The target is methylated-DNA--protein-cysteine methyltransferase from Candidatus Dojkabacteria.

Target sequence: MSTASDAVFRSLRLVPKGRVVTYGQLASASGIKSARAVGRILHNNPNIETNPCHRVVFADGSLSESFAFGGFEAQYELLRSEGVFFSKNKVDLKISGYHFREVDGSPLS

Starting nanobody, numbered sequentially along the chain: QVQLQESGGGLVQAGGSLRLSCAASGSISPFNMAGWYRQAPGKQREFVAISAAGTTAYAGSVKGRFTISRDNAKNTVYLQMNSLEPEDTAVYYCNVYVVTTQYWGQGTQVTVSA

Folding the sequences together gives this model.
């Protein structure tokens, strides 16, 4: 597993049940320049039990049709059962979004 | 490679119960994720139940009536179906992931008569 993959999965493990992050948030938290690169890493996730990749969504709260462990339906049902709030099949990021800790205000600008 | 064999389908009257089984053969590893899907004639396959990461989830139409479970010693996934209704009539497919590799069973017919 690459150093980039290790960083992504380490950050992902911080996301609690009932909350989600975006690919862009995960990329920033992991020191990865590309949300697309994060998507490729998550697609090769060896263990959803330890690395909850279903908790990663698009910036608008939409889910992936190509989610590695059963596609959109599986991701939707897992998140819904964990208490994630949806509006029109998109996650409500204001209610269910998770924010990684800010060090100096700079990471979110 | 892993092969899945569903069993336990059949004809049942409304209100009845069935237990589906999905046994894996081939290399032995714990299921990373396991689930059940169903497809009625002329309709798209739909989600029924999933077990992953210590979480179980169910389609709204089956919640409270169906229960997914696993027996890792037997490499088998189960779907207990209670209070069956005619709209539960479909071919039921098990789906499992071993690491990242997805496997599907051949399907088992469930028919619920009024």
């Amino acid at each position: 597993m690459s150093t980039a993959s290790d960083a992504v999965f380490r950050s992902l493990r911080l996301v609690p049940k009932g909350r989600v992050v975006t690919y862009g948030q995960l990329a920033s938290a992991s020191g990865i320049k590309s949300a697309r690169a994060v998507g490729r890493i998550l697609h090769n996730n060896p263990n959803i039990e330890t690395n909850p990749c279903h908790r990663v969504v698009f910036a608008d709260g939409s889910l992936s049709e190509s989610f590695a462990f059963g596609g959109f339906e599986a991701q939707y049902e897992l998140l819904r059962s964990e208490g994630v709030f949806f509006s029109k099949n998109k996650v409500d990021l204001k209610i269910s979004g998770y924010h990684f800790r800010e060090v100096d205000g700079s990471p979110l600008s | 490679q892993v092969q899945l064999q569903e069993s336990g389908g059949g004809l049942v009257q409304a209100g009845g119960s069935l237990r589906l089984s999905c046994a894996a053969s081939g290399s032995i590893s714990p299921f990373n994720m396991a689930g059940w899907y169903r497809q009625a004639p002329g309709k798209q396959r739909e989600f029924v139940a999933i077990s992953a990461a210590g979480t179980t989830a169910y389609a709204g139409s089956v919640k409270g009536r169906f229960t997914i479970s696993r027996d890792n010693a037997k490499n088998t996934v189960y779907l207990q179906m209670n209070s069956l209704e005619p709209e539960d009539t479909a071919v039921y497919y098990c789906n499992v992931y071993v690491v990242t590799t997805q496997y599907w069973g051949q399907g088992t017919q469930v028919t619920v008569s009024a």

All structures and binding effects here are computed, not measured.

The first variant is N32L, in the binder's CDR1. N32 hydrogen-bonds to the backbone of target P46 and I48 and rests against N47. The binder with N32L is expected to bind less avidly than the starting design, which stays the incumbent. The model cannot place the variant reliably. Leucine has no side-chain hydrogen bonds to offer, and this target loop probably prefers a polar neighbour.

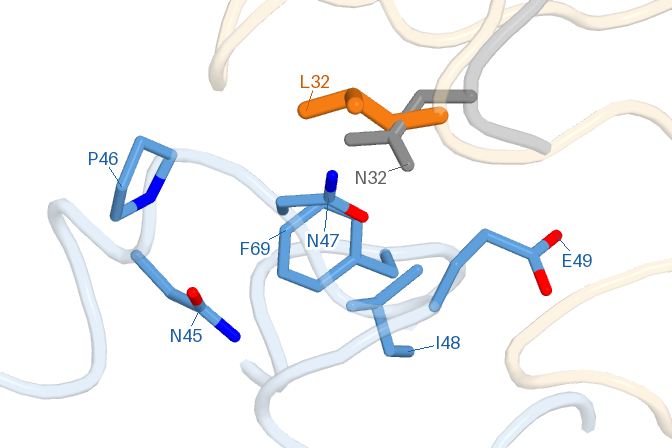
N32L near target N45, P46, N47, I48, E49 and F69, with the old side chain gray, the new one orange and target residues blue. These views use one predicted model apiece and draw its polar contacts as dashes; the text goes by what most predictions agree on, which may be fewer bonds.

Next is I50Y/Y58W/Y97T. Binder I50 lies against target A74 and L78, the Y58 backbone hydrogen-bonds to target R80, and Y97 covers target A68 and F69 while bonding to that loop's backbone. Engineered into the incumbent, these changes loosen predicted binding. No dependable pose emerges. Crowding at position 50 or the shorter reach of T97 could be responsible, but the changes cannot be judged separately.

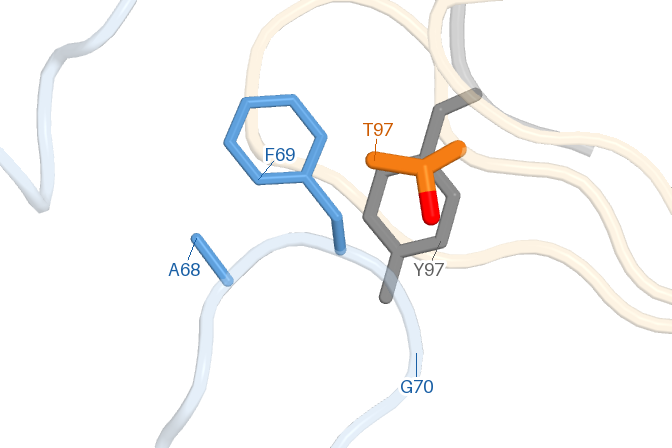
Y97T beside target A68, F69 and G70.

A53Y/A57Y enlarges two CDR2 alanines, which touch target I48 and E77 respectively. Binding drops, per the model, and the docking becomes uncertain. One or both sites may lack room for an aromatic ring.

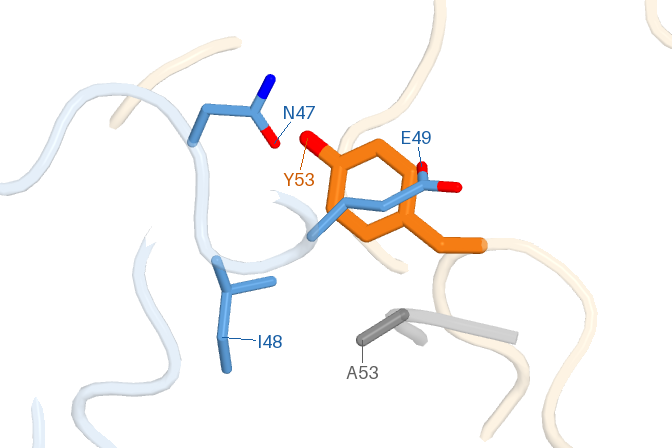
A53Y near target N47, I48 and E49, with the variant laid onto the earlier design's pose.

A52L replaces another CDR2 alanine that touches target I48. The modelled interaction gains strength over the incumbent. L52 keeps I48 and also reaches target F69 and L78, probably filling a hydrophobic gap between the loops and the helix that a methyl group cannot span. In the binder framework, Y37 now meets target F69 and hydrogen-bonds to its backbone, while F47 picks up target A74. A52L is carried forward.

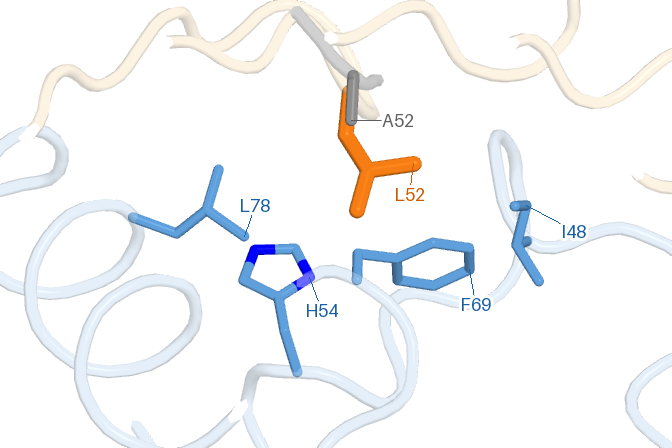
A52L among target I48, H54, F69 and L78.

A57S adds a hydroxyl to a CDR2 residue that now sits against E77 and L78 on the target helix. Once A57S is made, the binder is predicted to grip far more loosely than the incumbent does. It has no trustworthy pose. The site may be snug, leaving a hydroxyl stripped of water with no hydrogen-bond partner in return.

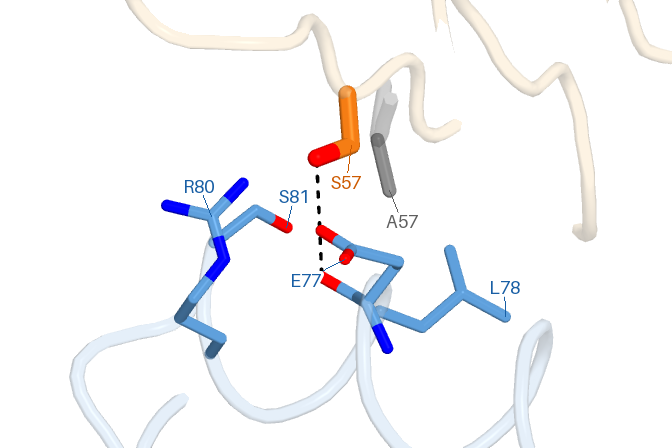
A57S beside target E77, L78, R80 and S81.

N32R returns to CDR1, where the asparagine has only grazed target N47, I48 and E49 since A52L. The binder with N32R is expected to bind about as avidly as the incumbent. R32 hydrogen-bonds to the backbone of target P46 and lies along N47 and E49. The cost of ordering a long, flexible side chain may cancel what those contacts add, and the change is not kept.

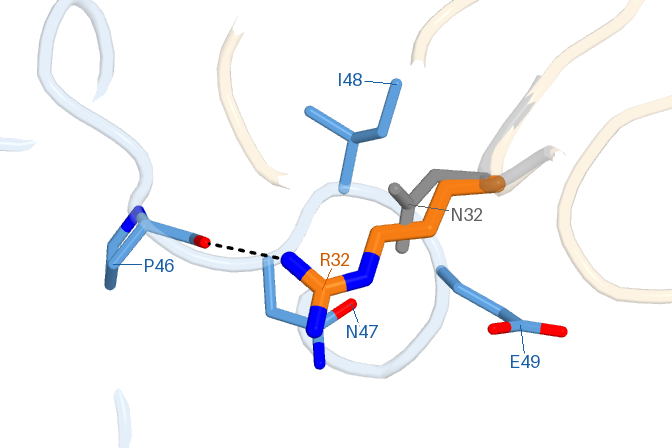
N32R near target P46, N47, I48 and E49.

T55M/Y97F/Q102I spans CDR2 and CDR3. T55 contacts target L78 and hydrogen-bonds to E82, Y97 lies against target I48 and F69, and Q102 skims target A68 and F69. Built into the incumbent, the set loosens computed binding sharply. The model finds no settled arrangement. Each change removes a polar group, so the loss of the T55 hydroxyl is only one plausible cause.

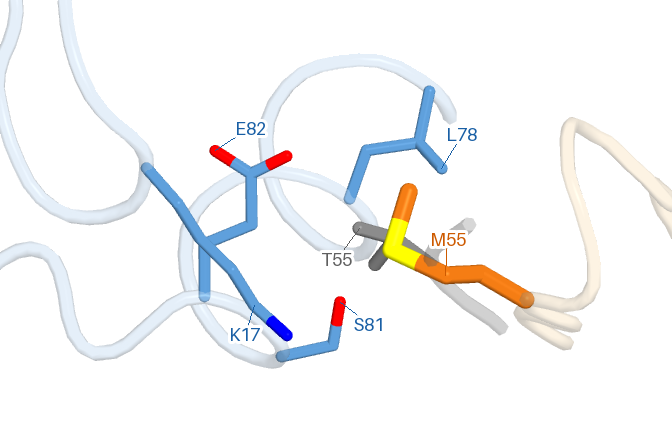
T55M near target K17, L78, S81 and E82.

N32D puts a negative charge on the CDR1 residue that brushes target N47, I48 and E49. Binding holds steady, per the model. D32 sits more closely against target I48 and E49, but repulsion from the E49 carboxylate may offset the added contact. The incumbent keeps N32.

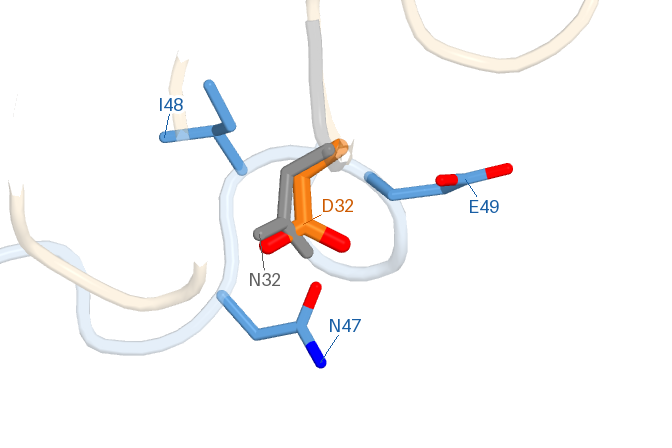
N32D beside target N47, I48 and E49.

N32S shortens the same asparagine at the fringe of target N47, I48 and E49. The predicted interaction gains strength over the incumbent. S32 makes only glancing contact with target I48 and E49, so the contacts do not explain the gain. A small polar residue may simply be easier to accommodate here. N32S joins A52L in the incumbent.

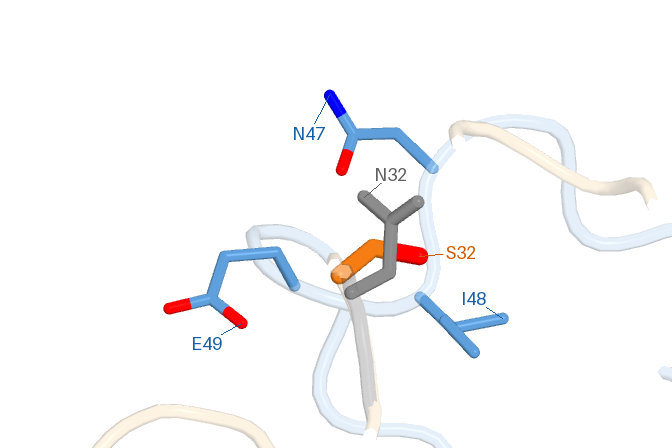
N32S beside target N47, I48 and E49.

A53G removes a CDR2 methyl group in light contact with target I48, E49, H54 and R55. With A53G made, the binder is expected to grip much more loosely than the incumbent does. G53 brushes only E49, and its neighbours shift: binder L52 trades target F69 for H54, and binder Y97 loses target I48. Glycine probably frees a loop that positions L52, so even a residue with faint contacts can matter.

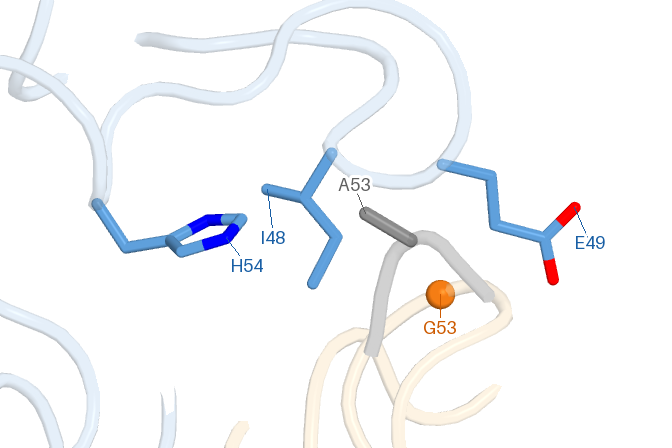
A53G near target I48, E49 and H54.

T56E alters a CDR2 residue whose backbone hydrogen-bonds to target S81. The binder with T56E is predicted to bind about as avidly as the incumbent. E56 makes the same bond, and since the main chain supplies it, the side chain probably matters little. The change is not retained.

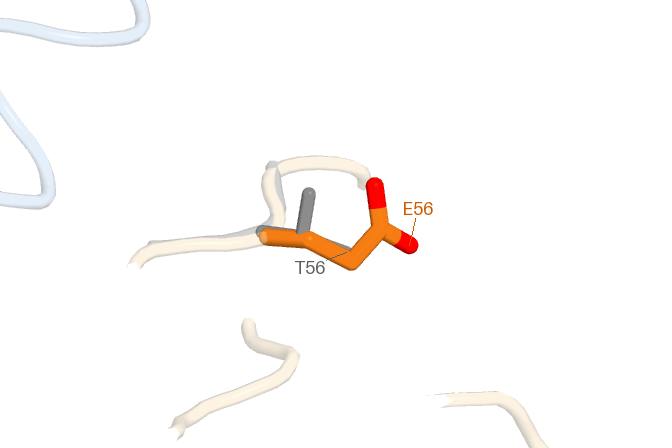
T56E, with no target residue close enough to be drawn.

G54D gives a side chain to the CDR2 glycine whose backbone hydrogen-bonds to target K17. Introduced into the incumbent, it loosens modelled binding. D54 only grazes K17. Binder I50 gains target A74 and L52 gains target E49 and H54, but framework Y37 loses target F69 and F47 loses target A74. In this background the aspartate seems to shift the binder without forming a charge pair to repay the lost bonds.

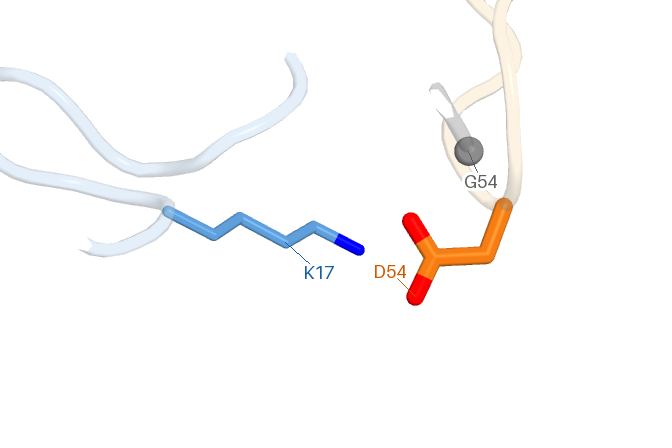
G54D beside target K17.

T56E/V99L pairs the change at T56, backbone-bonded to target S81, with one in CDR3, where V99 lightly touches target P46 and I48. Binding drops, per the model. E56 keeps the backbone bond, while L99 finds no lasting contact with the target. Because T56E alone is neutral, the leucine is the likelier cause in this setting.

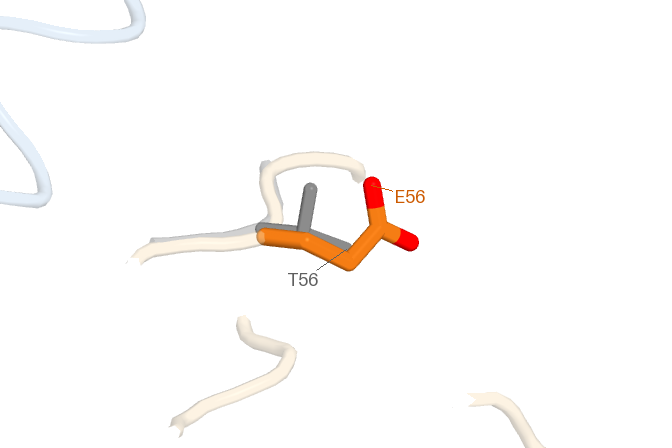
The T56E change of this pair, with no target residue near enough to be drawn.

In A53G/V99L/T100K, the outgoing A53 skims target I48, E49, H54 and R55, V99 brushes target P46 and I48, and T100 rests on target P46. The computed interaction loses strength against the incumbent. K100 reaches target N44 with a hydrogen bond, while G53 and L99 merely graze target E49 and P46 respectively. Binder M33 loses target I48, and binder Y37 and L52 no longer lie against target F69. This partly resembles A53G alone, which makes the glycine a suspect.

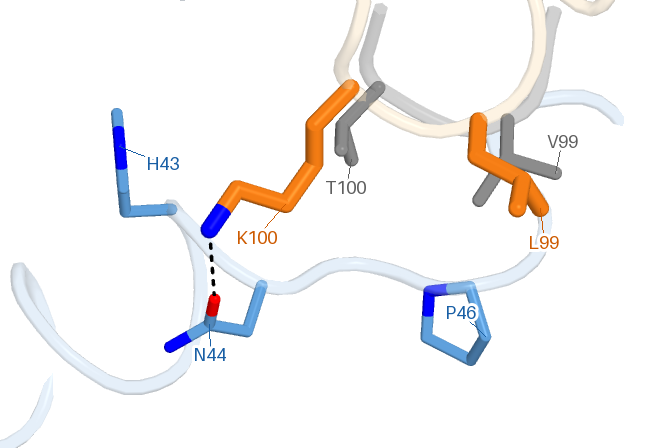
T100K and V99L near target H43, N44 and P46, with the old binder laid onto the new pose.

G54D/V99L/T100K combines the same CDR3 changes, beside target P46 and I48, with replacement of the glycine bonded to target K17. Once these are made, the binder is predicted to grip more tightly than the incumbent does. D54 now forms a salt bridge with K17, and L99 meets target N47. K100 lies against target P46 and F69, with a main-chain hydrogen bond to the P46 backbone.

Elsewhere, binder I50 gains target A74, L52 gains target E49, and Y97 bonds to the backbone of target G70, while Y37 and F47 give up target F69 and A74 respectively. Each change has already appeared in a variant predicted to be weaker, so the benefit probably depends on the combination. All three are carried forward.

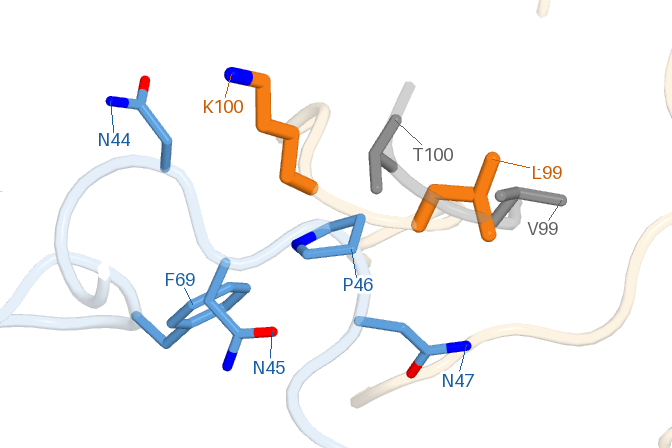
T100K and V99L near target N44, N45, P46, N47 and F69.

L99G/Q102E stays in CDR3, where L99 contacts target N47 and Q102 has no consistent target partner. The binder with L99G/Q102E is expected to bind more avidly than the incumbent. G99 only brushes target P46, N47 and F69, and E102 still lacks a steady partner, so direct contacts do not account for the result. Loop shape or overall charge might, though neither change is isolated. Both enter the incumbent.

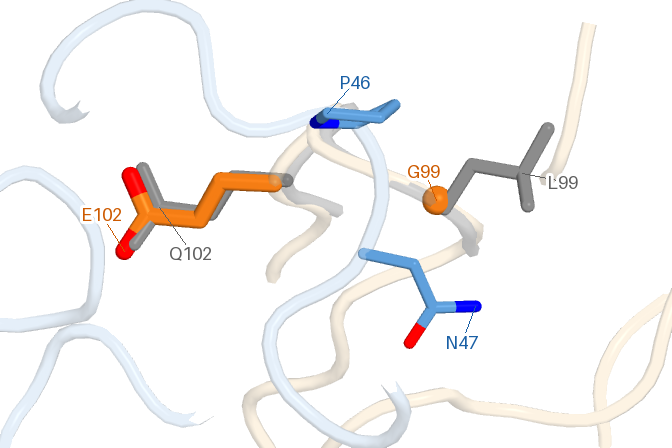
L99G and Q102E with target P46 and N47.

L52M/Y58W revisits CDR2. L52 nestles among target I48, E49, H54 and L78, while Y58 skims target E77 and R80. Engineered into the incumbent, the pair loosens predicted binding. M52 keeps the leucine's partners except E49, which binder A53 takes up, and the W58 backbone hydrogen-bonds to target R80. Flexible methionine may fill the site less well than branched leucine, but the tryptophan could equally be responsible.

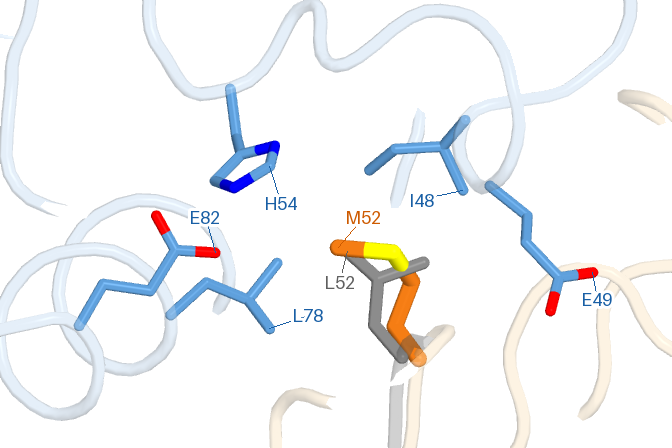
L52M among target I48, E49, H54, L78 and E82.

In T55K/Y58K/Y97T, the outgoing T55 hydrogen-bonds to target E82, Y58 grazes target E77 and R80, and Y97 lies against target F69 while bonding to the G70 backbone. The modelled interaction loses a great deal of strength against the incumbent. No reliable pose remains. Lysines near the target's glutamates may be poor compensation for a short hydrogen bond and an aromatic contact, although the individual effects are unresolved.

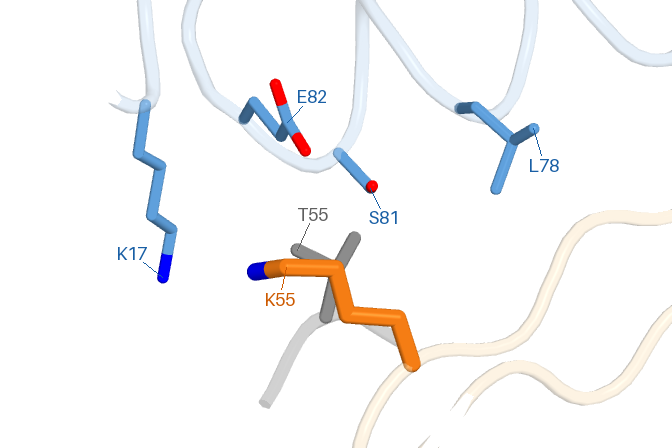
T55K near target K17, L78, S81 and E82.

The best design overall is the incumbent carrying N32S/A52L/G54D/V99G/T100K/Q102E. It is predicted to bind far better than the starting nanobody, and its interface is modelled with confidence.

Final sequence: QVQLQESGGGLVQAGGSLRLSCAASGSISPFSMAGWYRQAPGKQREFVAISLADTTAYAGSVKGRFTISRDNAKNTVYLQMNSLEPEDTAVYYCNVYVGKTEYWGQGTQVTVSA

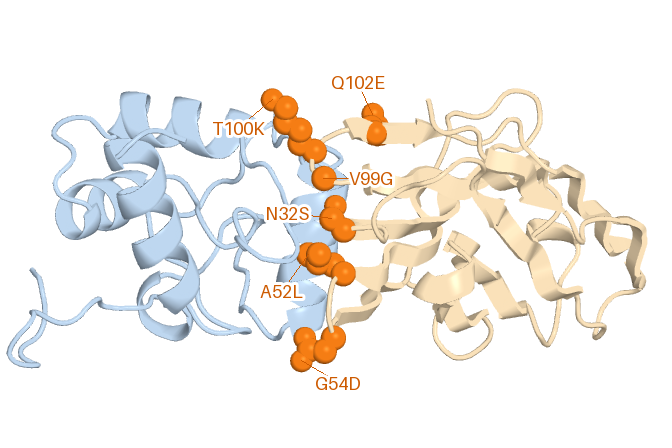
The whole final complex, with the target pale blue, the binder pale orange and side chains that differ from the start as orange spheres.

The predictions favor a binder that covers the target's hydrophobic I48, F69 and L78 and the adjoining helix face. Leucine suits binder position 52, where it spans target I48, H54 and L78. Binder M33 covers target I48 and F69, and F47 and I50 line the helix. Tyrosine at 97 offers a ring to target F69 and a hydroxyl to the G70 backbone, though its replacements are only tested alongside other changes.

Around that core, the favored polar contacts run from binder T55 to target E82, from the T56 backbone to target S81, and from framework R70 to target E49. Binder D54 pairs with target K17, and K100 lies against target P46 and F69, but their predicted benefit appears only in a joint change with position 99. Position 32 does best with a small polar serine and tolerates either charge, while G99 and E102 are favored as a pair.

The predictions argue for keeping alanine at binder positions 53 and 57, where glycine and serine respectively are very costly and a pair of tyrosines also does worse. They also disfavor leucine at 32, G54D on its own, and combinations that replace T55 or Y97.